A lysine on a helix of the target, an endonuclease from Flavobacterium, is gripped by both chains of the starting antibody Fv. Beside it lie strands bearing aromatic side chains. All structures and outcomes here are computed, and no affinity measurement backs them.

Target sequence: MNHFVYILYSPTKDTYYIGETSDLENRLHWHNSGEFKSAYSKITNDWTVFFSFECQDIIQARKIEKHIKSMKSKIYLQNLSKHPEMSKKLIDRHP

Starting Fv: VH: EVQLLESGGGLVQPGGSLRLSCAASGFDIYMSASSWVRQAPGKGLEWVSAISSRRGSTYYADSVKGRFTISRDNSKNTLYLQMNSLRAEDTAVYYCAKGNSLGTIFYFWGQGTLVTVSS VL: DIQMTQSPSSLSASVGDRVTITCRASQSGGYPLNWYQQKPGKAPKLLIYAARILDSGVPSRFSGSGSGTDFTLTISSLQPEDFATYYCQQGYKLPYTFGQGTKVEIK

Predicted structure:
């Protein structure tokens, strides 16, 4: 079963949300319909899917999610979106 | 450096077919979503088709659905647009674009290739 | 489909002027909302993405704002090189759609 690391951005709050999910294909619709369940996402309703990439399993996804959160850097998140090839290093380093 | 180079444009009669290519360098086309966006002479931008990162799900504008097919060859790092049953209204400059993994933002654009559909 | 309506369709302004272009989505949730600049004979270039984030290398005189259905691109002090057509684009719902464009001419 494939899992995804997932980054949302809110323009009104200028803030990011980082998570993991097995259900990426419907995420855009759920995000803006108000059906996205995370308590953190309740701070606003203008979340956009900023970036995502596929992991091999939930274990890898949680390791990479934790790593991305630890970077605490907007620039790092922006670079992941613009240069998705960076995610290959994350995948390779967190088997 | 990210670079995208479109080719394969030209003059074709209505009902004809043409295949566009977009050679990518500086990134793996597999790792990003890729799109075709077109612009008729003197007109605005129109999204045509996209292929998602990794999984390769394909999406089409209603105006081209059933006539155009997007594909990629990861070993050649190249995006394609097969255009069949061409119509005069398909006349445009066709751009390929590199997006984020979901193809919702078009970060990089090629220079475009002109397709003219005329008798 | 989500219709994106830009206003104005064209404008003329002097070097140094503040220029404001608006983009309205026909449905709430037009995120991400992106802005592109296109000069004659050239490919579009991303300026702003996700309504507010400047792409790298874009001058700080460009800014984006807005939420819901109403979005704004502002050029705080118009320069001669800003003569171009500007497009907004929604990435929320397929098919992704562009505004009709706003042509900015320098007096």
């Amino acid at each position: 079963m494939n899992h995804f690391v997932y980054i949302l951005y809110s323009p009104t709050k200028d803030t990011y949300y980082i998570g993991e999910t097995s259900d990426l294909e419907n995420r855009l619709h759920w995000h803006n319909s108000g059906e996205f369940k995370s308590a953190y996402s309740k701070i606003t309703n203008d979340w956009t899917v900023f970036f995502s990439f596929e992991c091999q399993d939930i274990i890898q996804a949680r390791k990479i999610e934790k790593h991305i959160k630890s970077m605490k850097s907007k620039i790092y998140l922006q670079n992941l979106s613009k240069h998705p090839e960076m995610s290959k290093k994350l995948i390779d380093r967190h088997p | 450096e990210v670079q995208l180079l479109e080719s394969g444009g030209g003059l074709v009669q209505p009902g004809g077919s043409l295949r566009l290519s977009c050679a990518a360098s500086g990134f793996d086309i597999y790792m990003s979503a890729s799109s075709w966006v077109r612009q008729a002479p003197g007109k605005g931008l129109e999204w045509v088709s996209a292929i998602s990162s990794r999984r390769g799900s394909t999406y089409y504008a209603d105006s081209v659905k059933g006539r155009f097919t997007i594909s990629r060859d990861n070993s050649k790092n190249t995006l394609y647009l097969q255009m069949n049953s061409l119509r005069a209204e398909d006349t445009a400059v066709y751009y390929c674009a590199k997006g984020n993994s979901l193809g919702t933002i078009f970060y990089f654009w090629g220079q475009g290739t002109l397709v003219t559909v005329s008798s | 489909d989500i219709q994106m309506t830009q206003s104005p369709s064209s404008l003329s302004a002097s070097v140094g002027d503040r220029v404001t272009i608006t983009c309205r989505a026909s449905q709430s949730g037009g995120y991400p909302l992106n802005w592109y600049q296109q000069k004659p004979g050239k490919a579009p270039k991303l300026l702003i993405y996700a309504a507010r984030i400047l792409d790298s290398g874009v001058p700080s005189r460009f800014s984006g704002s807005g939420s819901g259905t109403d979005f704004t691109l502002t050029i705080s002090s118009l320069q001669p090189e800003d003569f171009a057509t500007y497009y907004c684009q929604q990435g929320y719902k397929l098919p992704y759609t562009f505004g009709q464009g706003t042509k900015v001419e320098i007096k």

HC and LC mark heavy- and light-chain residues, and residues without either prefix belong to the target. Numbering runs sequentially along each chain and follows no antibody scheme.

In the starting model, Lys82 forms a salt bridge with LC Asp55, accepts the packing of HC Tyr107 and HC Phe108, and is hydrogen-bonded to LC Ser56 and HC Lys98. CDR-H3 runs along the strand from Val49 to Ser52, while CDR-L2 covers Tyr9, Pro11 and Phe50. This Fv is the first working design.

## Design 1: HC I105Y

Following HC I105Y, the target is predicted to be bound less well than by the working design. The CDR-H3 isoleucine only grazes Ser81, and tyrosine does no more than graze Ser81 and Lys82. The pose shifts, and despite new contacts elsewhere, hydrogen bonds to the backbones of Ser52, Glu54 and Lys82 disappear. The larger ring may displace the Fv, and it is not kept.

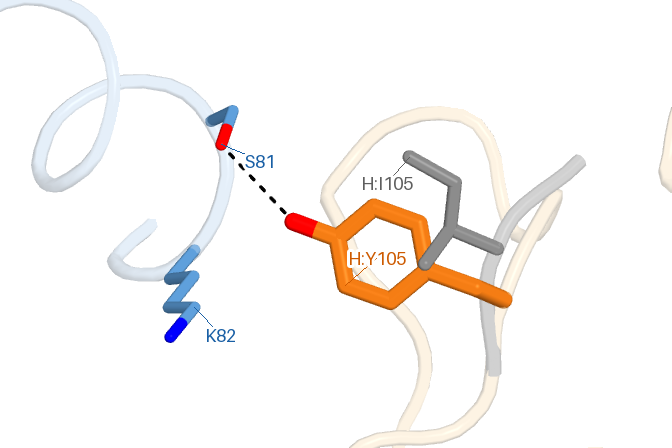
HC I105Y near Ser81 and Lys82, with the old side chain gray, the new one orange and target residues blue. Here and below, any dashes link polar atoms that lie close in one sampled model; a bond that most other predictions lack is treated as absent in the text.

## Design 2: HC Y107A, LC P32Q, LC K93F

When HC Y107A, LC P32Q and LC K93F are applied, predicted binding weakens sharply, and no reliable pose emerges. Alanine cannot reproduce the hydrogen bond from HC Tyr107 to Ser81 or the ring's packing against Lys82. LC Pro32 rests on Thr48, whereas LC Lys93 has no stable contact. The loss cannot be assigned to one mutation, and all are dropped.

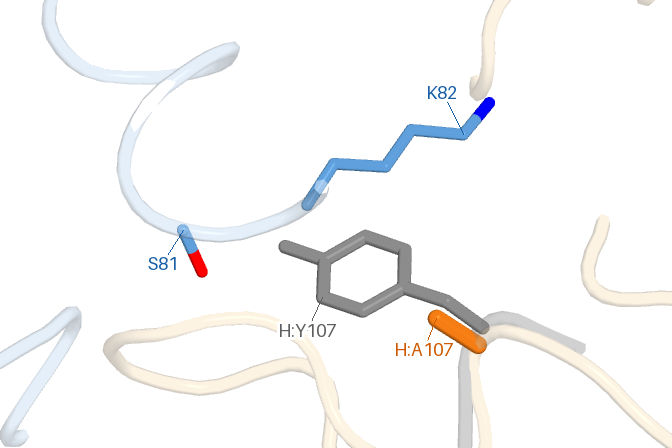
HC Y107A beside Ser81 and Lys82, with the variant laid onto the earlier design's pose.

## Design 3: HC S101I, HC L102T

With HC S101I and HC L102T, the working design is expected to remain much the better binder. HC Ser101 lies against Phe51 and hydrogen-bonds to the Ser52 backbone, while HC Leu102 meets Leu24 and Val49. The variant cannot be placed with confidence. Swapping the polar and nonpolar character of these CDR-H3 neighbours probably mismatches the strand, and neither mutation is retained.

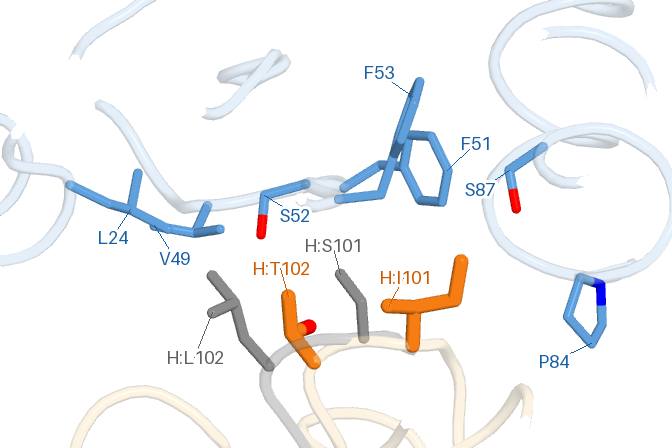
HC S101I and HC L102T among target residues including Leu24, Val49, Phe51 and Ser52.

## Design 4: HC R54N, LC Y31R

In the prediction, HC R54N with LC Y31R appears to compromise binding. The shorter asparagine in CDR-H2 loses the arginine's hydrogen bond to the Glu54 backbone. In CDR-L1, the new arginine keeps the tyrosine's contacts with Asp46 and Thr48 and bonds to the Asp46 backbone, but gives up Pro11. Either loss could outweigh that gain, and the pair is discarded.

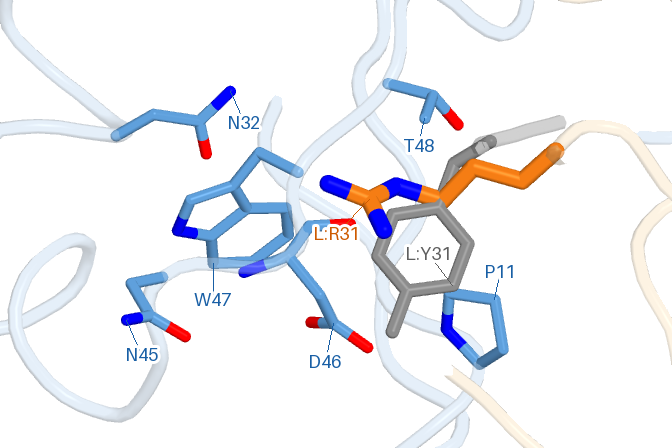
LC Y31R near target residues including Pro11, Asp46 and Thr48.

## Design 5: LC A51E

The predicted affinity conferred by LC A51E trails far behind that of the working design. This CDR-L2 alanine sits against Pro11, and with glutamate the model finds no dependable binding mode. A long, charged side chain plausibly lacks both room and a polar partner against the proline ring, so alanine stays.

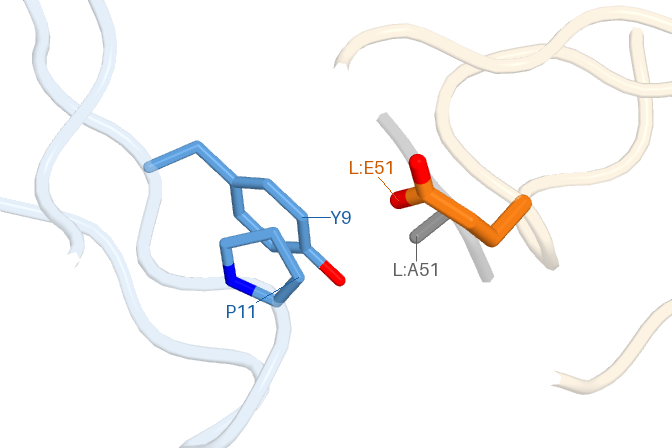
LC A51E beside Tyr9 and Pro11.

## Design 6: HC S101N

The computed effect of HC S101N on binding is positive. Asparagine preserves the serine's contact with Phe51 and its hydrogen bond to the Ser52 backbone, and also reaches Pro84, although LC Tyr31 leaves Asp46. The amide seems to add reach while retaining the hydrogen-bonding ability that isoleucine lacks in design 3. This becomes the working design.

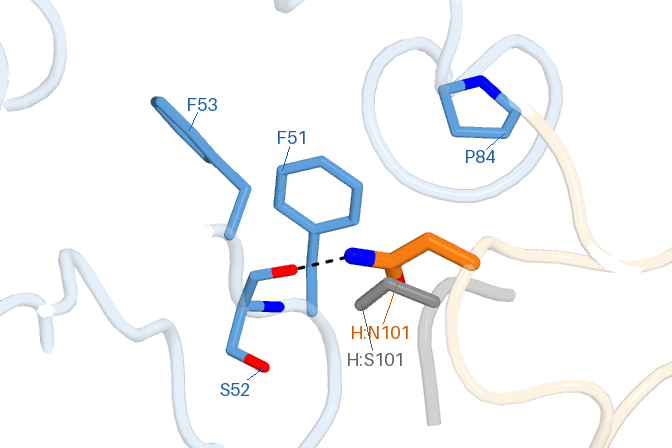
HC S101N with Phe51, Ser52, Phe53 and Pro84.

## Design 7: HC F27R, HC Y107P, LC S56Q

Following HC F27R, HC Y107P and LC S56Q, the target is expected to be bound far more weakly, and the pose becomes uncertain. HC Phe27 only brushes Glu85, but HC Tyr107 and LC Ser56 hydrogen-bond to Ser81 and Lys82, respectively. Proline removes the tyrosine's ring and hydroxyl and may distort CDR-H3, though its share of the loss is unresolved. None is kept.

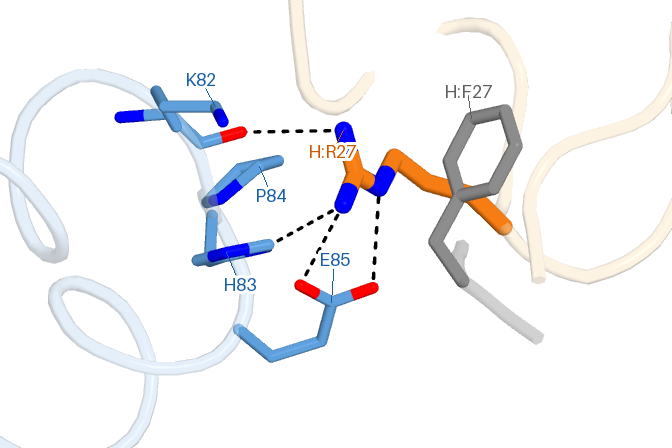
HC F27R near Lys82, His83, Pro84 and Glu85.

## Design 8: HC M31L, LC G30N, LC A50F

When HC M31L, LC G30N and LC A50F are applied, modelled binding strengthens. In CDR-H1, leucine adds Pro84 to the methionine's contacts with Glu85 and Lys88. In CDR-L1, asparagine replaces a glycine that hardly meets the target, touching Asp46 and forming hydrogen bonds with Asn45 and Thr48. In CDR-L2, phenylalanine extends the contact from Tyr9 to Thr48 and Phe50.

Elsewhere, the HC Asp28 backbone bonds to Glu85, while HC Arg54 releases Glu54, HC Lys98 loses a salt bridge to Glu85 and HC Asn101 leaves Pro84. Broader coverage may explain the gain, but no single mutation can be credited. All three enter the working design.

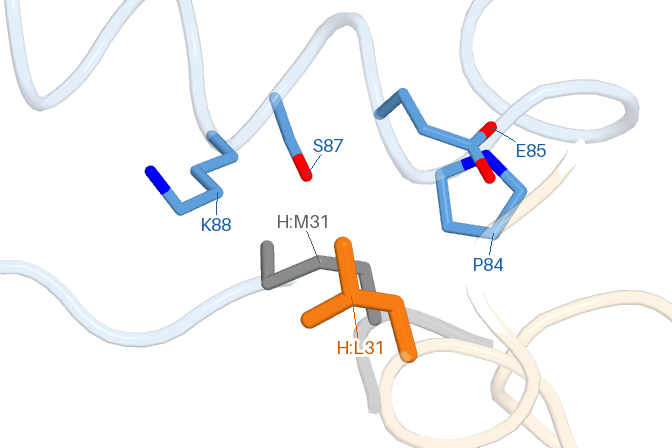
HC M31L with Pro84, Glu85, Ser87 and Lys88.

## Design 9: HC D28Y, LC I53Y

With HC D28Y and LC I53Y, the working design is predicted to be by far the better binder. HC Asp28 bonds to Glu85 through its backbone, and LC Ile53 nestles among Tyr9, Phe50 and Gln78. No trustworthy pose is obtained for the variant. Tyrosine may be too bulky for the isoleucine's niche, although the CDR-H1 mutation could also contribute. Both are dropped.

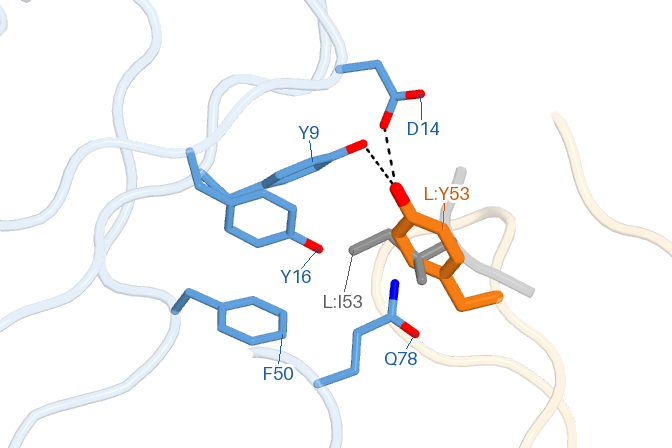
LC I53Y among Tyr9, Asp14, Tyr16, Phe50 and Gln78.

## Design 10: LC P32Y, LC F50A

In the calculation, LC P32Y with LC F50A appears to compromise binding severely. Where proline skims Thr48, tyrosine lies across Thr48, Val49 and Phe50 and bonds to the Phe50 backbone. Alanine keeps only Tyr9, giving up Thr48 and Phe50. One ring thus largely takes over the other's contacts, which leaves the size of the loss unexplained. The pair is not retained.

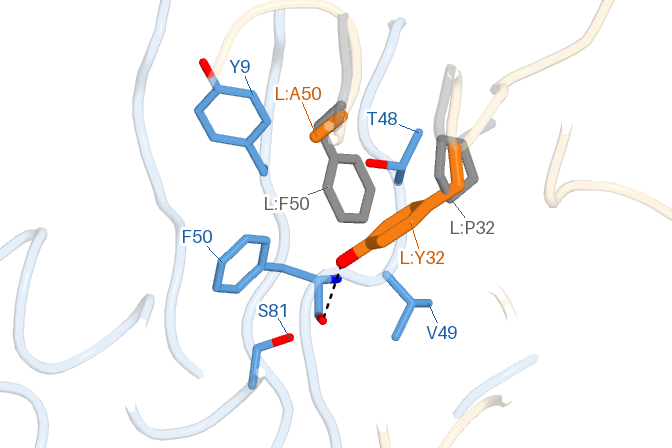
LC F50A and LC P32Y near target residues including Tyr9, Thr48, Val49 and Phe50.

## Design 11: LC R52D

The modelled affinity conferred by LC R52D trails that of the working design. The CDR-L2 arginine bonds to the backbones of Pro11 and Thr12 and lies against Asp14. Aspartate bonds to Tyr9 instead and brings a negative charge close to Asp14. Repulsion and the lost backbone bonds probably outweigh gains on the heavy-chain side, so arginine stays.

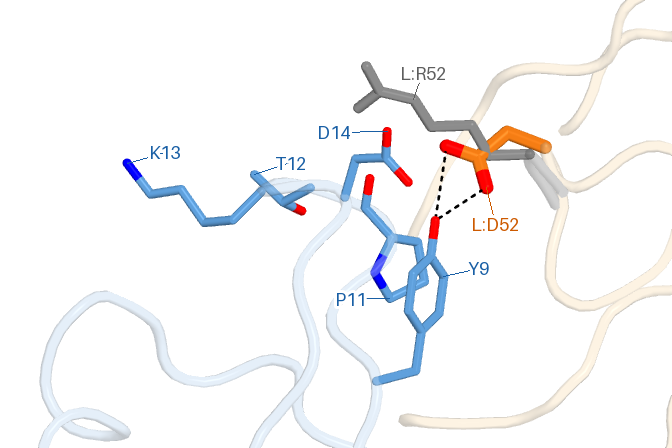
LC R52D beside Tyr9 and the stretch from Pro11 to Asp14.

## Design 12: HC L102F, HC Y107A

The predicted effect of HC L102F with HC Y107A on binding is negative. Phenylalanine adds Phe51 to the leucine's contact with Val49. Alanine, however, loses Ser81 and scarcely reaches Lys82, which also loses its hydrogen bond from LC Ser56. A looser hold on this helix is a likely cause, though it is not isolated. Neither mutation is kept.

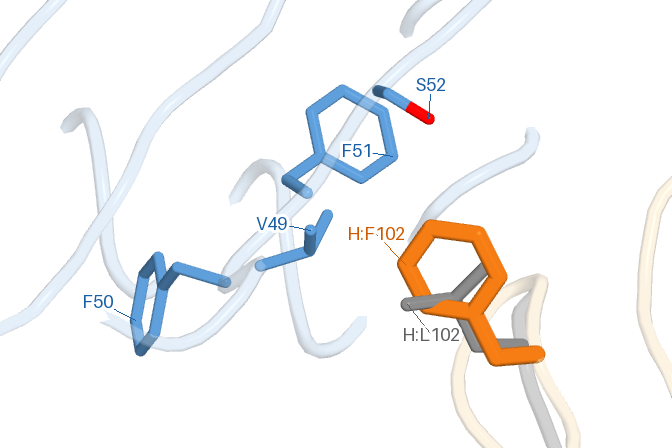
HC L102F along Val49, Phe50, Phe51 and Ser52.

## Design 13: HC D28E, LC Y49V

Following HC D28E and LC Y49V, the target is expected to be bound about as well as by the working design. The backbone bond from HC position 28 to Glu85 disappears, as does the framework tyrosine's contact with Phe50. A restored salt bridge from HC Lys98 to Glu85 and contacts with Pro84 from HC Ser32 and HC Asn101 may compensate. The working design is unchanged.

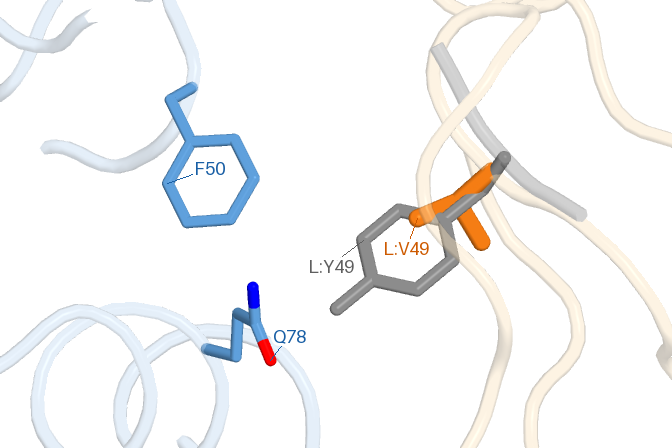
LC Y49V near Phe50 and Gln78.

## Design 14: LC P32Y

When LC P32Y is applied alone, binding is predicted to weaken. Tyrosine turns a glancing contact with Thr48 into a firm one and bonds to the Val49 backbone. LC Tyr31 gains Pro11, while LC Asn30 loses Asp46. These contacts do not account for the decline, here or in design 10. Proline may help shape CDR-L1, and it stays.

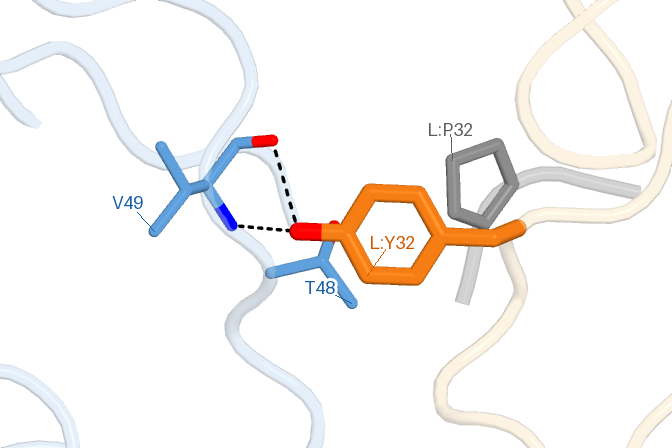
LC P32Y beside Thr48 and Val49.

## Design 15: HC T104R, LC F50A

With HC T104R and LC F50A, the working design is predicted to be outperformed. Neither threonine nor arginine at this CDR-H3 position holds a stable target contact, and alanine again retains only Tyr9. HC Asn100, however, now meets Phe51 and bonds to both the side chain and backbone of Ser81, while some packing against Val49, Ser81 and Pro84 is lost elsewhere.

The benefit may be an indirect resettling of CDR-H3 and cannot be assigned to either mutation. It does show that the phenylalanine from design 8 is dispensable in this setting. Both mutations are carried forward.

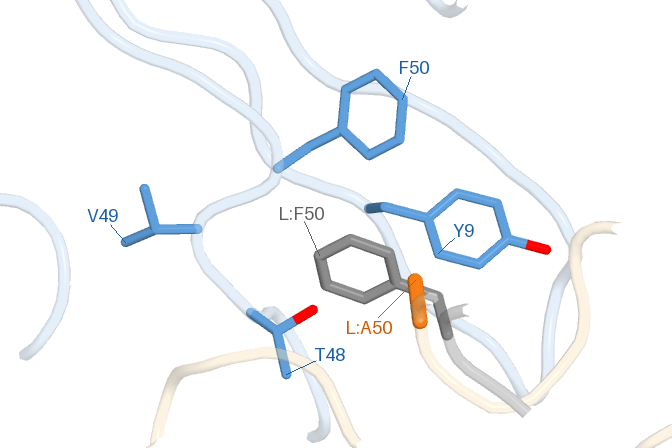
LC F50A with Tyr9, Thr48, Val49 and Phe50.

## Design 16: HC F27E, HC L102F, LC S56F

In the model, HC F27E, HC L102F and LC S56F together appear to compromise binding. Glutamate touches Pro84 but sits near the like-charged Glu85. At HC position 102, firm contact with Phe51 gives way to a slight one with Ser52, while LC position 56 still only brushes Lys82. Hydrogen bonds to Ser81, Lys82 and Glu85 are also lost. Repulsion and poorer CDR-H3 seating may both matter, and all three are dropped.

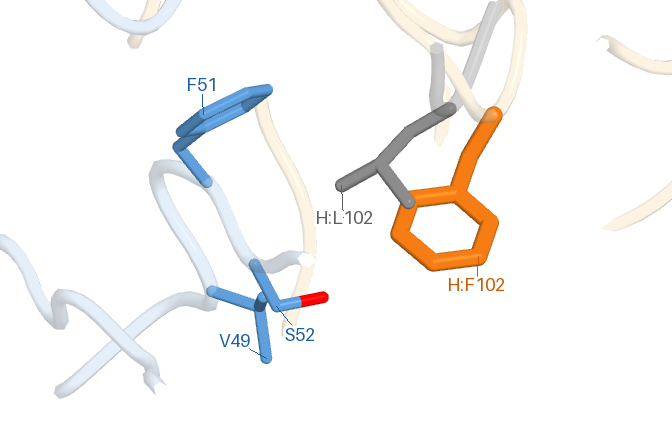
HC L102F near Val49, Phe51 and Ser52.

## Design 17: LC Y49R, LC A51S

The expected affinity conferred by LC Y49R with LC A51S falls below that of the working design. Serine keeps the alanine's contact with Pro11. Arginine retains Phe50 and adds hydrogen bonds to Ser81 and the Gln78 backbone. Meanwhile, HC Asn100 and HC Tyr107 each lose a bond to Ser81, and HC Lys98 loses its bond to Lys82. The arginine may compete with CDR-H3 for this helix. Neither mutation is kept.

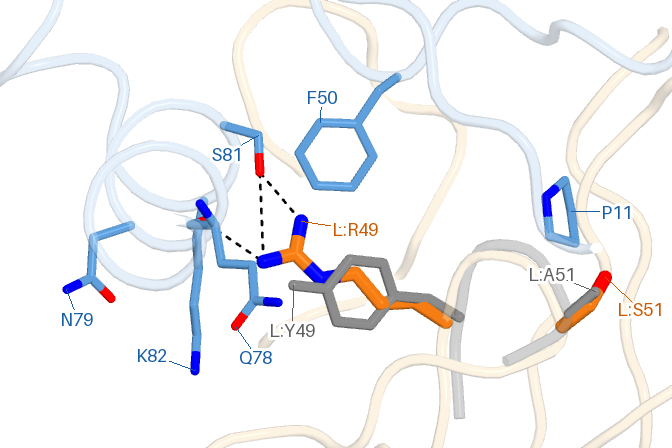
LC Y49R and LC A51S near target residues including Pro11, Phe50, Gln78, Ser81 and Lys82.

## The final design

Design 15 is the best overall, with a confidently modelled interface and predicted binding far better than at the start. It carries HC M31L, HC S101N, HC T104R and LC G30N, with LC position 50 back at alanine.

Final sequence: VH: EVQLLESGGGLVQPGGSLRLSCAASGFDIYLSASSWVRQAPGKGLEWVSAISSRRGSTYYADSVKGRFTISRDNSKNTLYLQMNSLRAEDTAVYYCAKGNNLGRIFYFWGQGTLVTVSS VL: DIQMTQSPSSLSASVGDRVTITCRASQSGNYPLNWYQQKPGKAPKLLIYAARILDSGVPSRFSGSGSGTDFTLTISSLQPEDFATYYCQQGYKLPYTFGQGTKVEIK

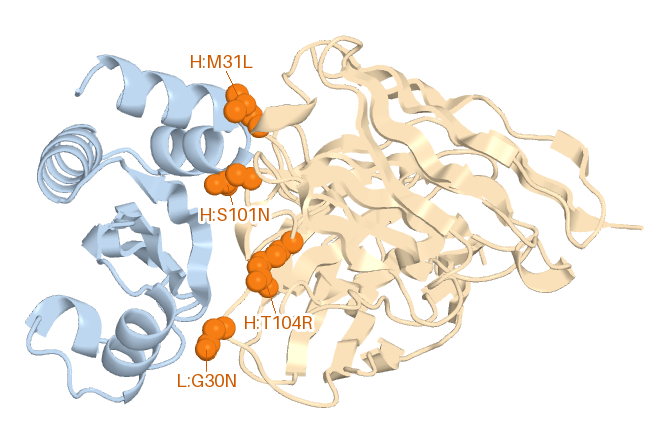
The final complex, with the target pale blue, the binder pale orange and side chains that differ from the start shown as orange spheres.

## What the target wants

The predictions favor a mixed polar and aromatic grip on Ser81 and Lys82. LC Asp55 supplies the counter-charge, HC Tyr107 and HC Phe108 flank the lysine, and HC Lys98 bonds to its backbone. HC Asn100 and HC Tyr107 hydrogen-bond to Ser81. Every design replacing this tyrosine fares worse, although always alongside other mutations.

Along Phe51 and Ser52, the models favor asparagine at HC position 101, with leucine beside it. The patch around Tyr9, Pro11 and Phe50 suits compact nonpolar residues, namely LC Ala50, LC Ala51 and LC Ile53, while LC Arg52 complements Asp14. At the edges, HC Leu31 covers Glu85 and Lys88, and LC Asn30 ends up against Leu28, pairing backbone to backbone with Val49.

The predictions disfavor acidic side chains facing Pro11 or Asp14, and possibly Glu85, as well as tyrosine at HC position 105 or LC position 32. New contacts alone do not ensure a predicted gain, particularly when they come at the expense of the hydrogen bonds between CDR-H3 and Ser81 or Lys82.